# Side-chain replacements in a nanobody against nicotinate-nucleotide adenylyltransferase

The target was nicotinate-nucleotide adenylyltransferase from Aliagarivorans.

Target sequence: MQLIFGGSFDPIHQGHIQSALALLAHLNASSVSFIPNALSPLKQRQSLSPESRRALLELSLAPYPALSLDWREVQRGGSSYTVDTLRQLRREQPQQSLVFVMGQDSFNQLRRWREWQQLTDYAHLLVMARPGYQPDYPEPLAQWLAPRKVEQADSLRDSEAGKVYFCQLPPYPVSSTELREACAAGNWQWASDYLSAEVVNYIQQQGLYQGSA

Starting nanobody, numbered sequentially along the chain: EVQLQASGGGLVQAGGSLRLSCAASGRDFSIYNMAWFRQAPGKEREFVTAILAYDGSTSYTDSVKGRFTISRDNAKNTVYLEMNSLKPEDTAVYYCATGYYFFGSPSRWPKFVDYWGQGTQVTVSS

Computed backbone of the complex, before any changes:
């Protein structure tokens, strides 16, 4: 079983890393692939260079052998669609149990994703659910979800794809936006609560996130 | 709701042994790190030991290394502290703690504790 974490990771922080580690333990999974998206042209002008993005990810993941970086969405260029990534991973690993990890807010907007109904053809979905949050999903999401939803993590081991599992996790104590703001303000003592010394040193040495929003 | 109930404290002579336990209830704690802290009279609460959820790795403060052993039983939602070769300096209230996000040095971990137990008194007589 392999977990897939998508996102901007701008920057990656201990909220991402600790959730990945917790899910490895909870699911008894083998590894996590972090797959950063290609940023839109507007975000690229307001964001780090690809070289700096990659360096921060490599520094952040280096202490954790079960966590790896997969740069394919950035290398692929153009618009980054999760369905294309999952289809590619499935082709490379025909029999592997793949679990795509996503946040609750992203799942609430799943219908906006390209080919969203076909995501489970290629992987399981794991939703990092808020404790006590149980919305009524609108159609057609509710109808699509009902036959795919499982109540136990062990159900994800029975097949390579097709299930949706809601995992209740404690909320992140920090966001990437808060960390970018802290770096811009020079609040390094606060930032070091959520970023390693190596990452903070790299941000400082390269002058990253100065004047960003 | 989540509750942590520590037990197994008491009075013991120097060189003696105690076993503390902390029973957790209210949810599955397999994704939570578990730790013991202690507070001696007139002193700040200090880190003693932890066991991490991901790989079961353990860490110990230097003053207890080789004498104390932390373990956990996920089926019972319980963490244990085996205390051997006890010294008068070990006299304190021992608190079990759980947290989802333990990062960096143990001096930062109290910031990331989600739930604290009530504590159990350990008294080591000379």
């Amino acid at each position: 079983m392999q977990l897939i974490f998508g996102g901007s990771f701008d920057p990656i922080h201990q909220g991402h890393i600790q959730s990945a580690l917790a899910l490895l333990a909870h699911l008894n999974a083998s590894s996590v692939s972090f797959i950063p998206n290609a940023l839109s042209p507007l975000k690229q002008r307001q964001s780090l260079s690809p070289e700096s993005r990659r360096a921060l990810l490599e520094l952040s993941l280096a202490p954790y052998p079960a966590l790896s970086l997969d740069w394919r969405e950035v290398q692929r260029g153009g618009s980054s669609y999760t369905v294309d990534t999952l289809r590619q991973l499935r082709r490379e690993q025909p029999q592997q149990s793949l679990v795509f990890v996503m946040g609750q807010d992203s799942f609430n907007q799943l219908r906006r994703w390209r080919e969203w109904q076909q995501l489970t053809d290629y992987a399981h979905l794991l939703v990092m659910a808020r404790p006590g949050y149980q919305p009524d999903y609108p159609e057609p999401l509710a109808q699509w979800l009902a036959p795919r939803k499982v109540e136990q993590a062990d159900s994800l081991r029975d097949s390579e794809a097709g299930k949706v599992y809601f995992c209740q996790l404690p909320p992140y104590p920090v966001s990437s936006t808060e960390l970018r703001e802290a770096c811009a303000a020079g609040n390094w003592q606060w930032a070091s609560d959520y970023l390693s010394a190596e990452v903070v040193n790299y941000i400082q040495q390269q002058g990253l996130y100065q004047g960003s929003a | 709701e989540v509750q942590l109930q520590a037990s197994g404290g008491g009075l013991v002579q120097a060189g003696g042994s105690l076993r503390l336990s902390c029973a957790a209830s209210g949810r599955d704690f397999s994704i939570y790190n578990m730790a013991w802290f202690r507070q001696a009279p007139g002193k700040e609460r200090e880190f003693v030991t932890a066991i991490l959820a991901y790989d079961g790795s353990t860490s110990y403060t230097d003053s207890v290394k080789g004498r104390f052993t932390i373990s956990r039983d996920n089926a019972k939602n319980t963490v244990y502290l085996e205390m051997n070769s006890l010294k008068p300096e070990d006299t304190a209230v021992y608190y079990c703690a759980t947290g989802y996000y333990f990062f960096g040095s143990p001096s930062r971990w109290p910031k990331f504790v989600d739930y604290w137990g009530q504590g159990t008194q350990v008294t080591v007589s000379s």

All structures and changes in binding described here came from computation, not experiment.

## Tyr54Phe

The first variant removed the hydroxyl from Tyr54 in the nanobody's CDR2. Its partners were unknown, because the starting design, the initial baseline, could not be placed reliably on the target. Predicted binding was about the same. The placement remained uncertain, and Tyr54 was kept.

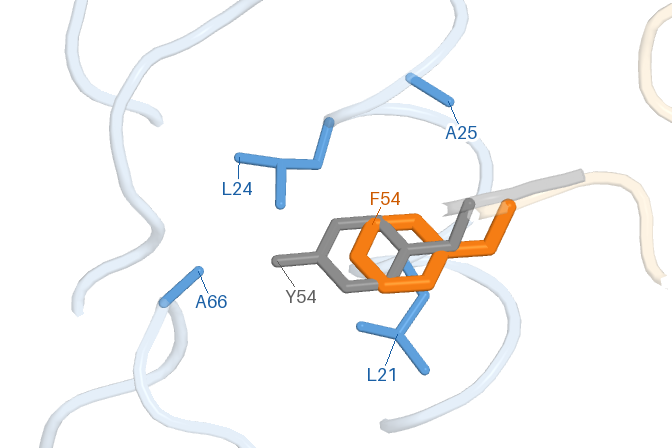
Tyr54Phe near target Leu21, Leu24 and Ala25, with the old side chain gray, the new one orange and target residues blue. The close-ups each come from a single predicted structure, whose polar contacts are dashed; the description keeps to bonds found in a majority of the models.

## Tyr54Asn

The same tyrosine next became a small, polar asparagine. This variant was predicted to bind worse. Since phenylalanine was tolerated, the ring may have mattered, though no dependable contacts supported that inference.

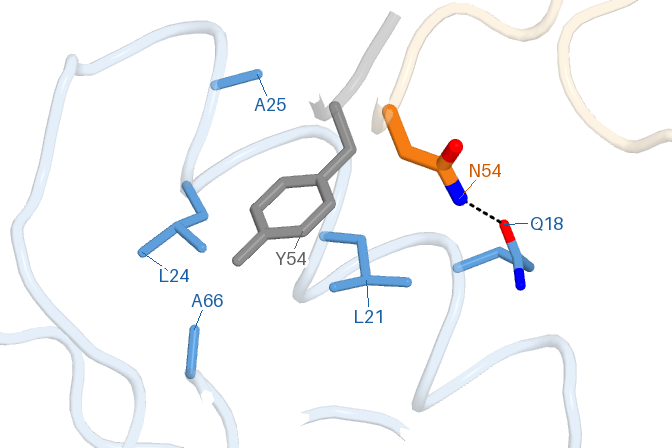
Tyr54Asn with target Gln18, Leu21, Leu24 and Ala25.

## Phe103Glu

In CDR3, Phe103, whose partners were also unknown, gave way to a negatively charged glutamate. The replacement was expected to hurt. The modelled complex was too uncertain to show why.

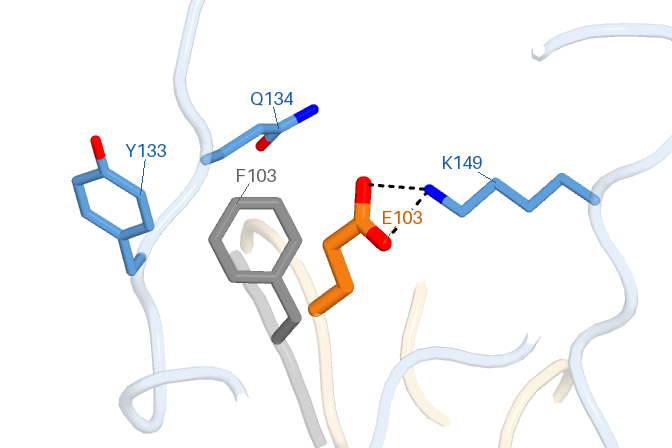
Phe103Glu with target Tyr133, Gln134 and Lys149, the old binder superimposed on the new pose.

## Arg108Trp

Arg108 in CDR3, with no established contacts, traded its positive charge for a bulky indole ring. Predicted binding weakened. No trustworthy arrangement emerged to explain the loss.

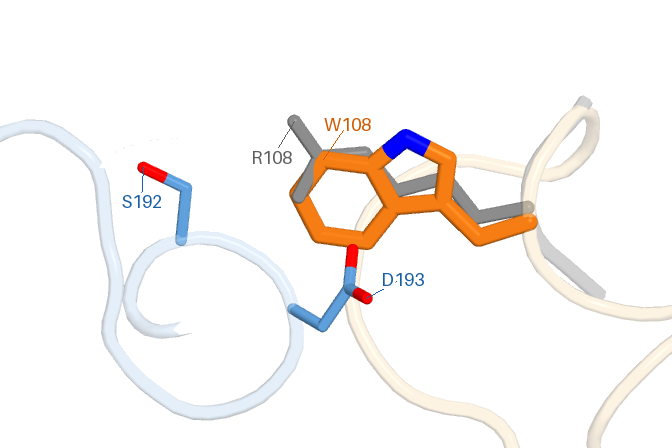
Arg108Trp beside target Ser192 and Asp193.

## Tyr54Glu + Tyr101Thr

Two nanobody tyrosines of unresolved role, in CDR2 and CDR3, lost their rings together. The pair was expected to hurt. The complex stayed uncertain, and neither replacement could be blamed alone.

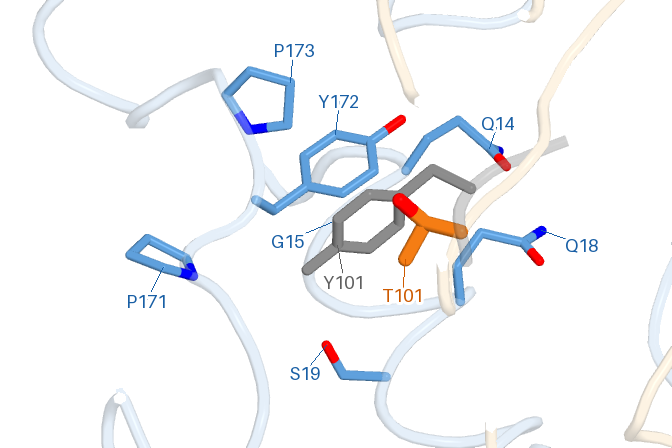
Tyr101Thr among target Gly15, Gln18, Pro171 and Tyr172.

## Phe102Pro

Proline replaced Phe102, another CDR3 residue without assigned partners. The variant was predicted to bind worse. Proline restricts the backbone and may have distorted the loop, but there was no reliable structure against which to check this.

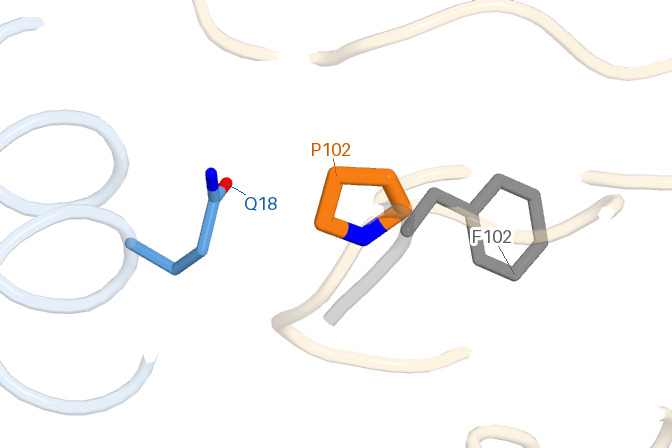
Phe102Pro near target Gln18.

## Tyr100Lys

Tyr100 in CDR3, its contacts undetermined, became a flexible, positively charged lysine. This was expected to hurt binding. With the nanobody still poorly placed, losing the ring could not be distinguished from adding the charge.

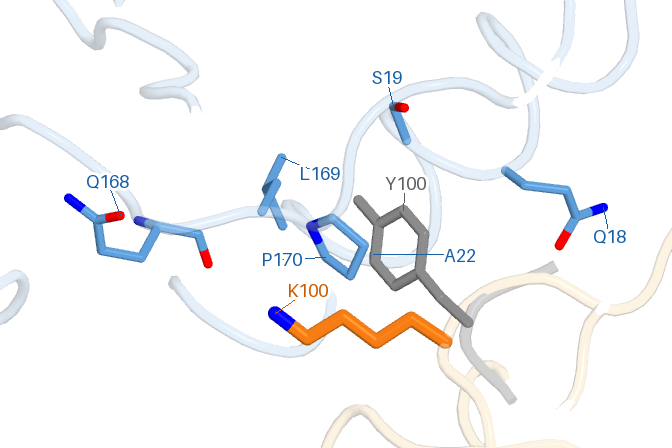
Tyr100Lys with target Ser19, Ala22, Leu169 and Pro170.

## Asp28Gly + Lys111Gly

Glycines replaced Asp28 in CDR1 and Lys111 in CDR3, neither of which had known partners. The prediction was for worse binding. Extra loop flexibility was one possible cause, although the model offered no firm contacts.

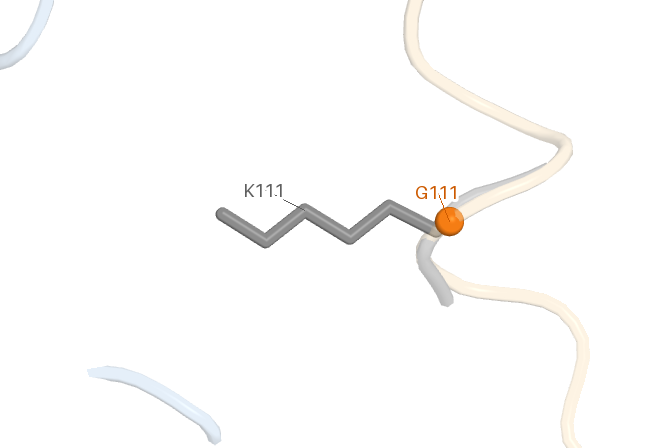
Lys111Gly, the old binder superimposed on the new pose, with no target residue near enough to draw.

## Phe112Asp

Phe112 in CDR3, likewise without defined contacts, became a short, acidic aspartate. The variant was predicted to bind worse, for reasons its uncertain structure did not reveal. The starting design remained the baseline.

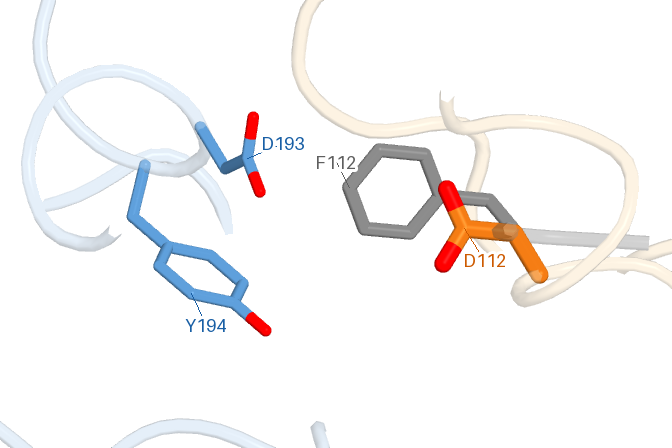
Phe112Asp beside target Asp193 and Tyr194.

## Tyr100Phe + Phe103Trp

This variant removed the hydroxyl from Tyr100 and enlarged the ring of Phe103, two CDR3 residues whose partners were unresolved. It was predicted to bind far better and became the baseline.

The nanobody now had a well-defined position. Its Phe100 rested against target Ser19 and Ala22 in a helix and Leu169 and Pro170 in a loop. Its Trp103 lay against target Gln14, Gln18 and the stretch from Asp193 to Ser196. Phenylalanine plausibly suited the largely nonpolar patch, while the broad indole could span two segments of the target. Neither replacement was tried alone, so the gain belonged to the pair.

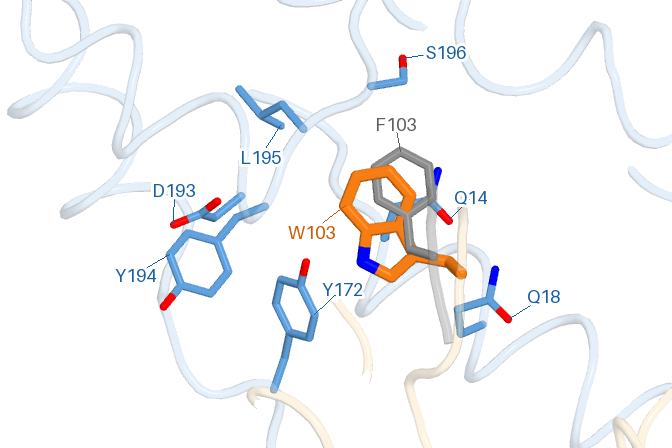
Phe103Trp with target Gln14, Gln18 and Asp193 through Ser196.

## Arg108Tyr + Phe112Met

In the new baseline, nanobody Arg108 only grazed target Ser192 and Asp193, while Phe112 leaned on target Pro173 and Tyr194. They became tyrosine and methionine, respectively. The combination was expected to hurt greatly and was dropped.

The nanobody could no longer be placed reliably. Losing a positive charge near target Asp193, a flat ring against target Tyr194, or both might have been responsible. The earlier setbacks with Arg108Trp and Phe112Asp fitted that reading.

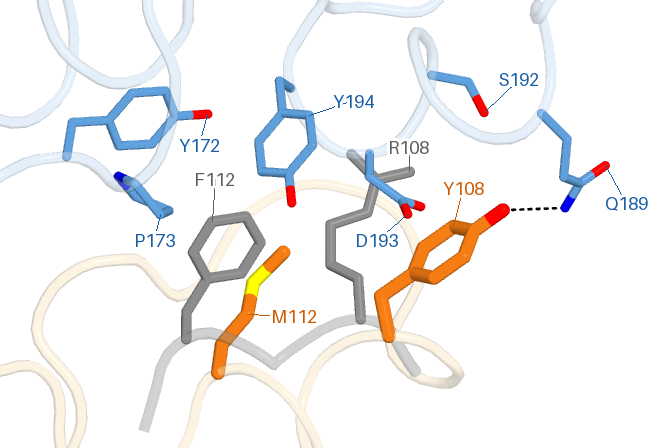
Arg108Tyr + Phe112Met with target Pro173, Ser192, Asp193 and Tyr194.

## Ile31Phe

Ile31 in CDR1, which touched target His26, was enlarged to phenylalanine. Predicted binding hardly changed, so the baseline kept isoleucine.

The ring retained target His26 and reached Ala22 and Leu169, but nanobody Arg27 lost its contact with target Pro131. The gain and the loss may have cancelled.

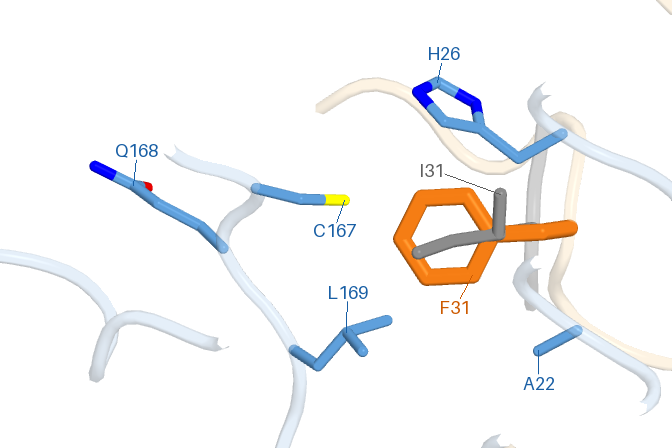
Ile31Phe near target Ala22, His26 and Leu169.

## Tyr101Leu

Leucine replaced Tyr101 in CDR3. The tyrosine had contacted target Gly15, Gln18 and Pro170 through Tyr172, and had hydrogen-bonded to the backbone of Pro170 and Tyr172. The variant was predicted to bind better and was carried forward.

Leu101 sat against target Gln18, Tyr172 and Tyr194, without those hydrogen bonds. Elsewhere, nanobody Ile31 gained target Pro170, while nanobody Arg27, Phe100 and Trp103 lost target Pro131, Leu169 and Gln18, respectively. The contacts alone did not explain the improvement. Perhaps a compact nonpolar side chain fitted the two target tyrosines better and let the loops resettle.

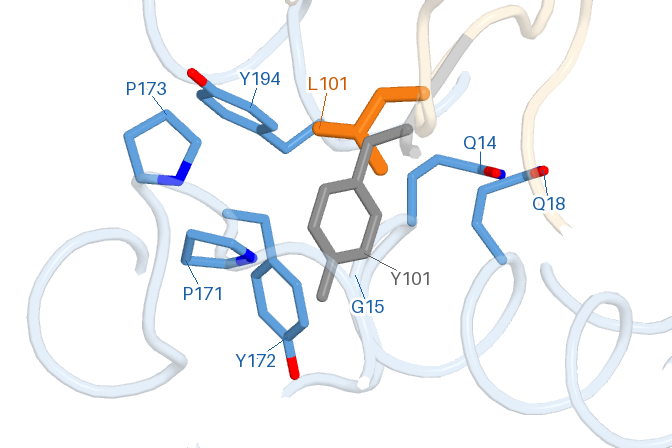
Tyr101Leu among target Gln18, Pro171, Tyr172 and Tyr194.

## Phe100His

Nanobody Phe100, by then against target Gln18, Ser19, Ala22 and Pro170, became a smaller, more polar histidine. Predicted binding fell sharply, and phenylalanine stayed.

His100 touched target Pro170 and Tyr172 and hydrogen-bonded to the Pro170 backbone, but no longer met the helix. Nanobody Ile31 also lost target Pro170. The position seemed to need a nonpolar ring joining helix to loop, which a new hydrogen bond could not make up for. The earlier results with lysine and phenylalanine were consistent with this.

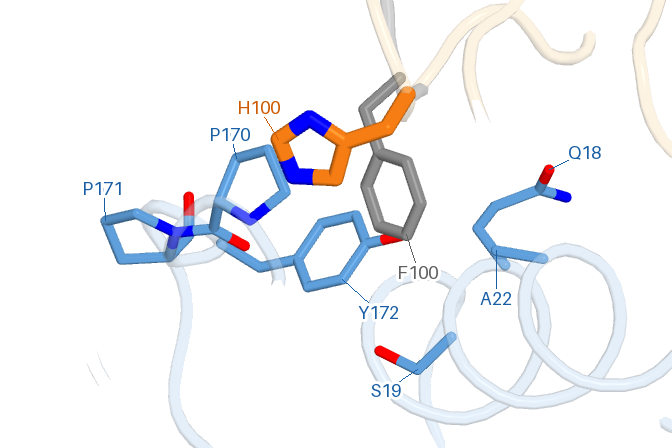
Phe100His with target Gln18, Ala22, Pro170 and Tyr172.

## Ile31Phe in the Leu101 background

Phenylalanine again replaced nanobody Ile31, which now touched target Leu169 and Pro170 as well as His26. The replacement was expected to help, and it joined the baseline.

Phe31 kept those partners and added target Ala22 and Cys167, although nanobody Tyr54 lost target Leu24 and nanobody Phe100 lost target Ser19. The larger ring probably filled more of the space between the target's helix and its Cys167 to Pro170 segment. Only Tyr101Leu distinguished this attempt from the earlier one, showing that a neutral replacement can be worth retesting after the interface shifts.

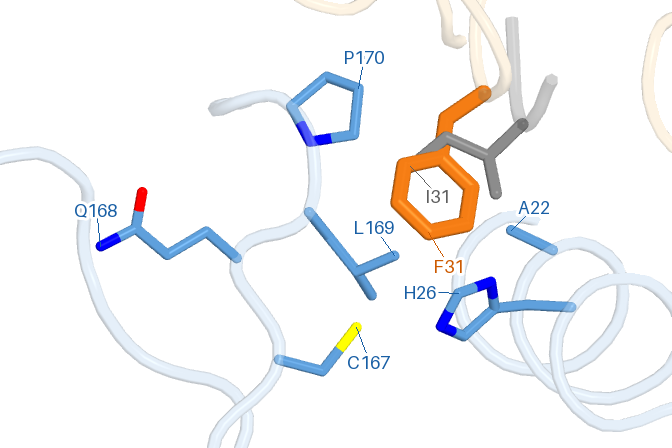
Ile31Phe with target Ala22, His26, Cys167, Leu169 and Pro170.

## The resulting design and what the predictions favored

The best design carried Ile31Phe + Tyr100Phe + Tyr101Leu + Phe103Trp. It was predicted to bind far better than the start, with a confidently modelled interface.

Final sequence: EVQLQASGGGLVQAGGSLRLSCAASGRDFSFYNMAWFRQAPGKEREFVTAILAYDGSTSYTDSVKGRFTISRDNAKNTVYLEMNSLKPEDTAVYYCATGFLFWGSPSRWPKFVDYWGQGTQVTVSS

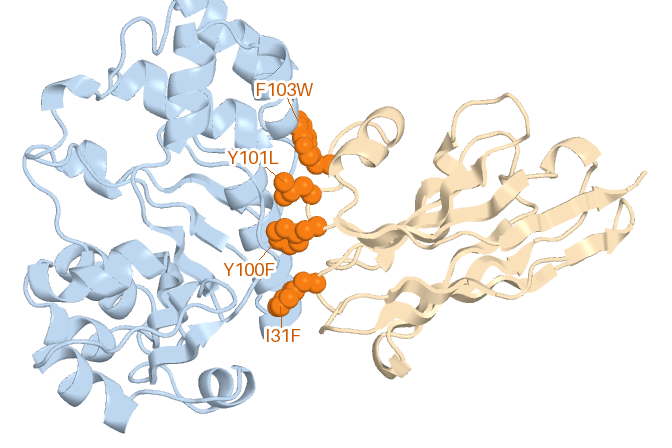
The whole final complex, with the target pale blue, the nanobody pale orange and the side chains that differ from the start as orange spheres.

The predictions favored a largely nonpolar core built from CDR1 and CDR3. That meant phenyl rings at nanobody positions 31 and 100 against target Ala22 and Pro170, and a compact leucine at 101 against target Tyr172 and Tyr194. Tryptophan at 103, introduced together with Phe100, covered target Asp193 through Ser196 and hydrogen-bonded to the Asp193 backbone.

Around this core, the models favored keeping an aromatic ring at nanobody position 54 beside target Leu21, and Phe112 beside target Asp193. Positive charges also appeared to suit that aspartate, which formed salt bridges with nanobody Arg108 and Lys111 in the final model.

The predictions argued against swapping the loops' aromatic residues for polar or charged ones, placing proline at 102, or using variants that removed those positive charges. At positions 100 and 101, well-fitted nonpolar side chains were favored over ones that hydrogen-bonded to the target's backbone.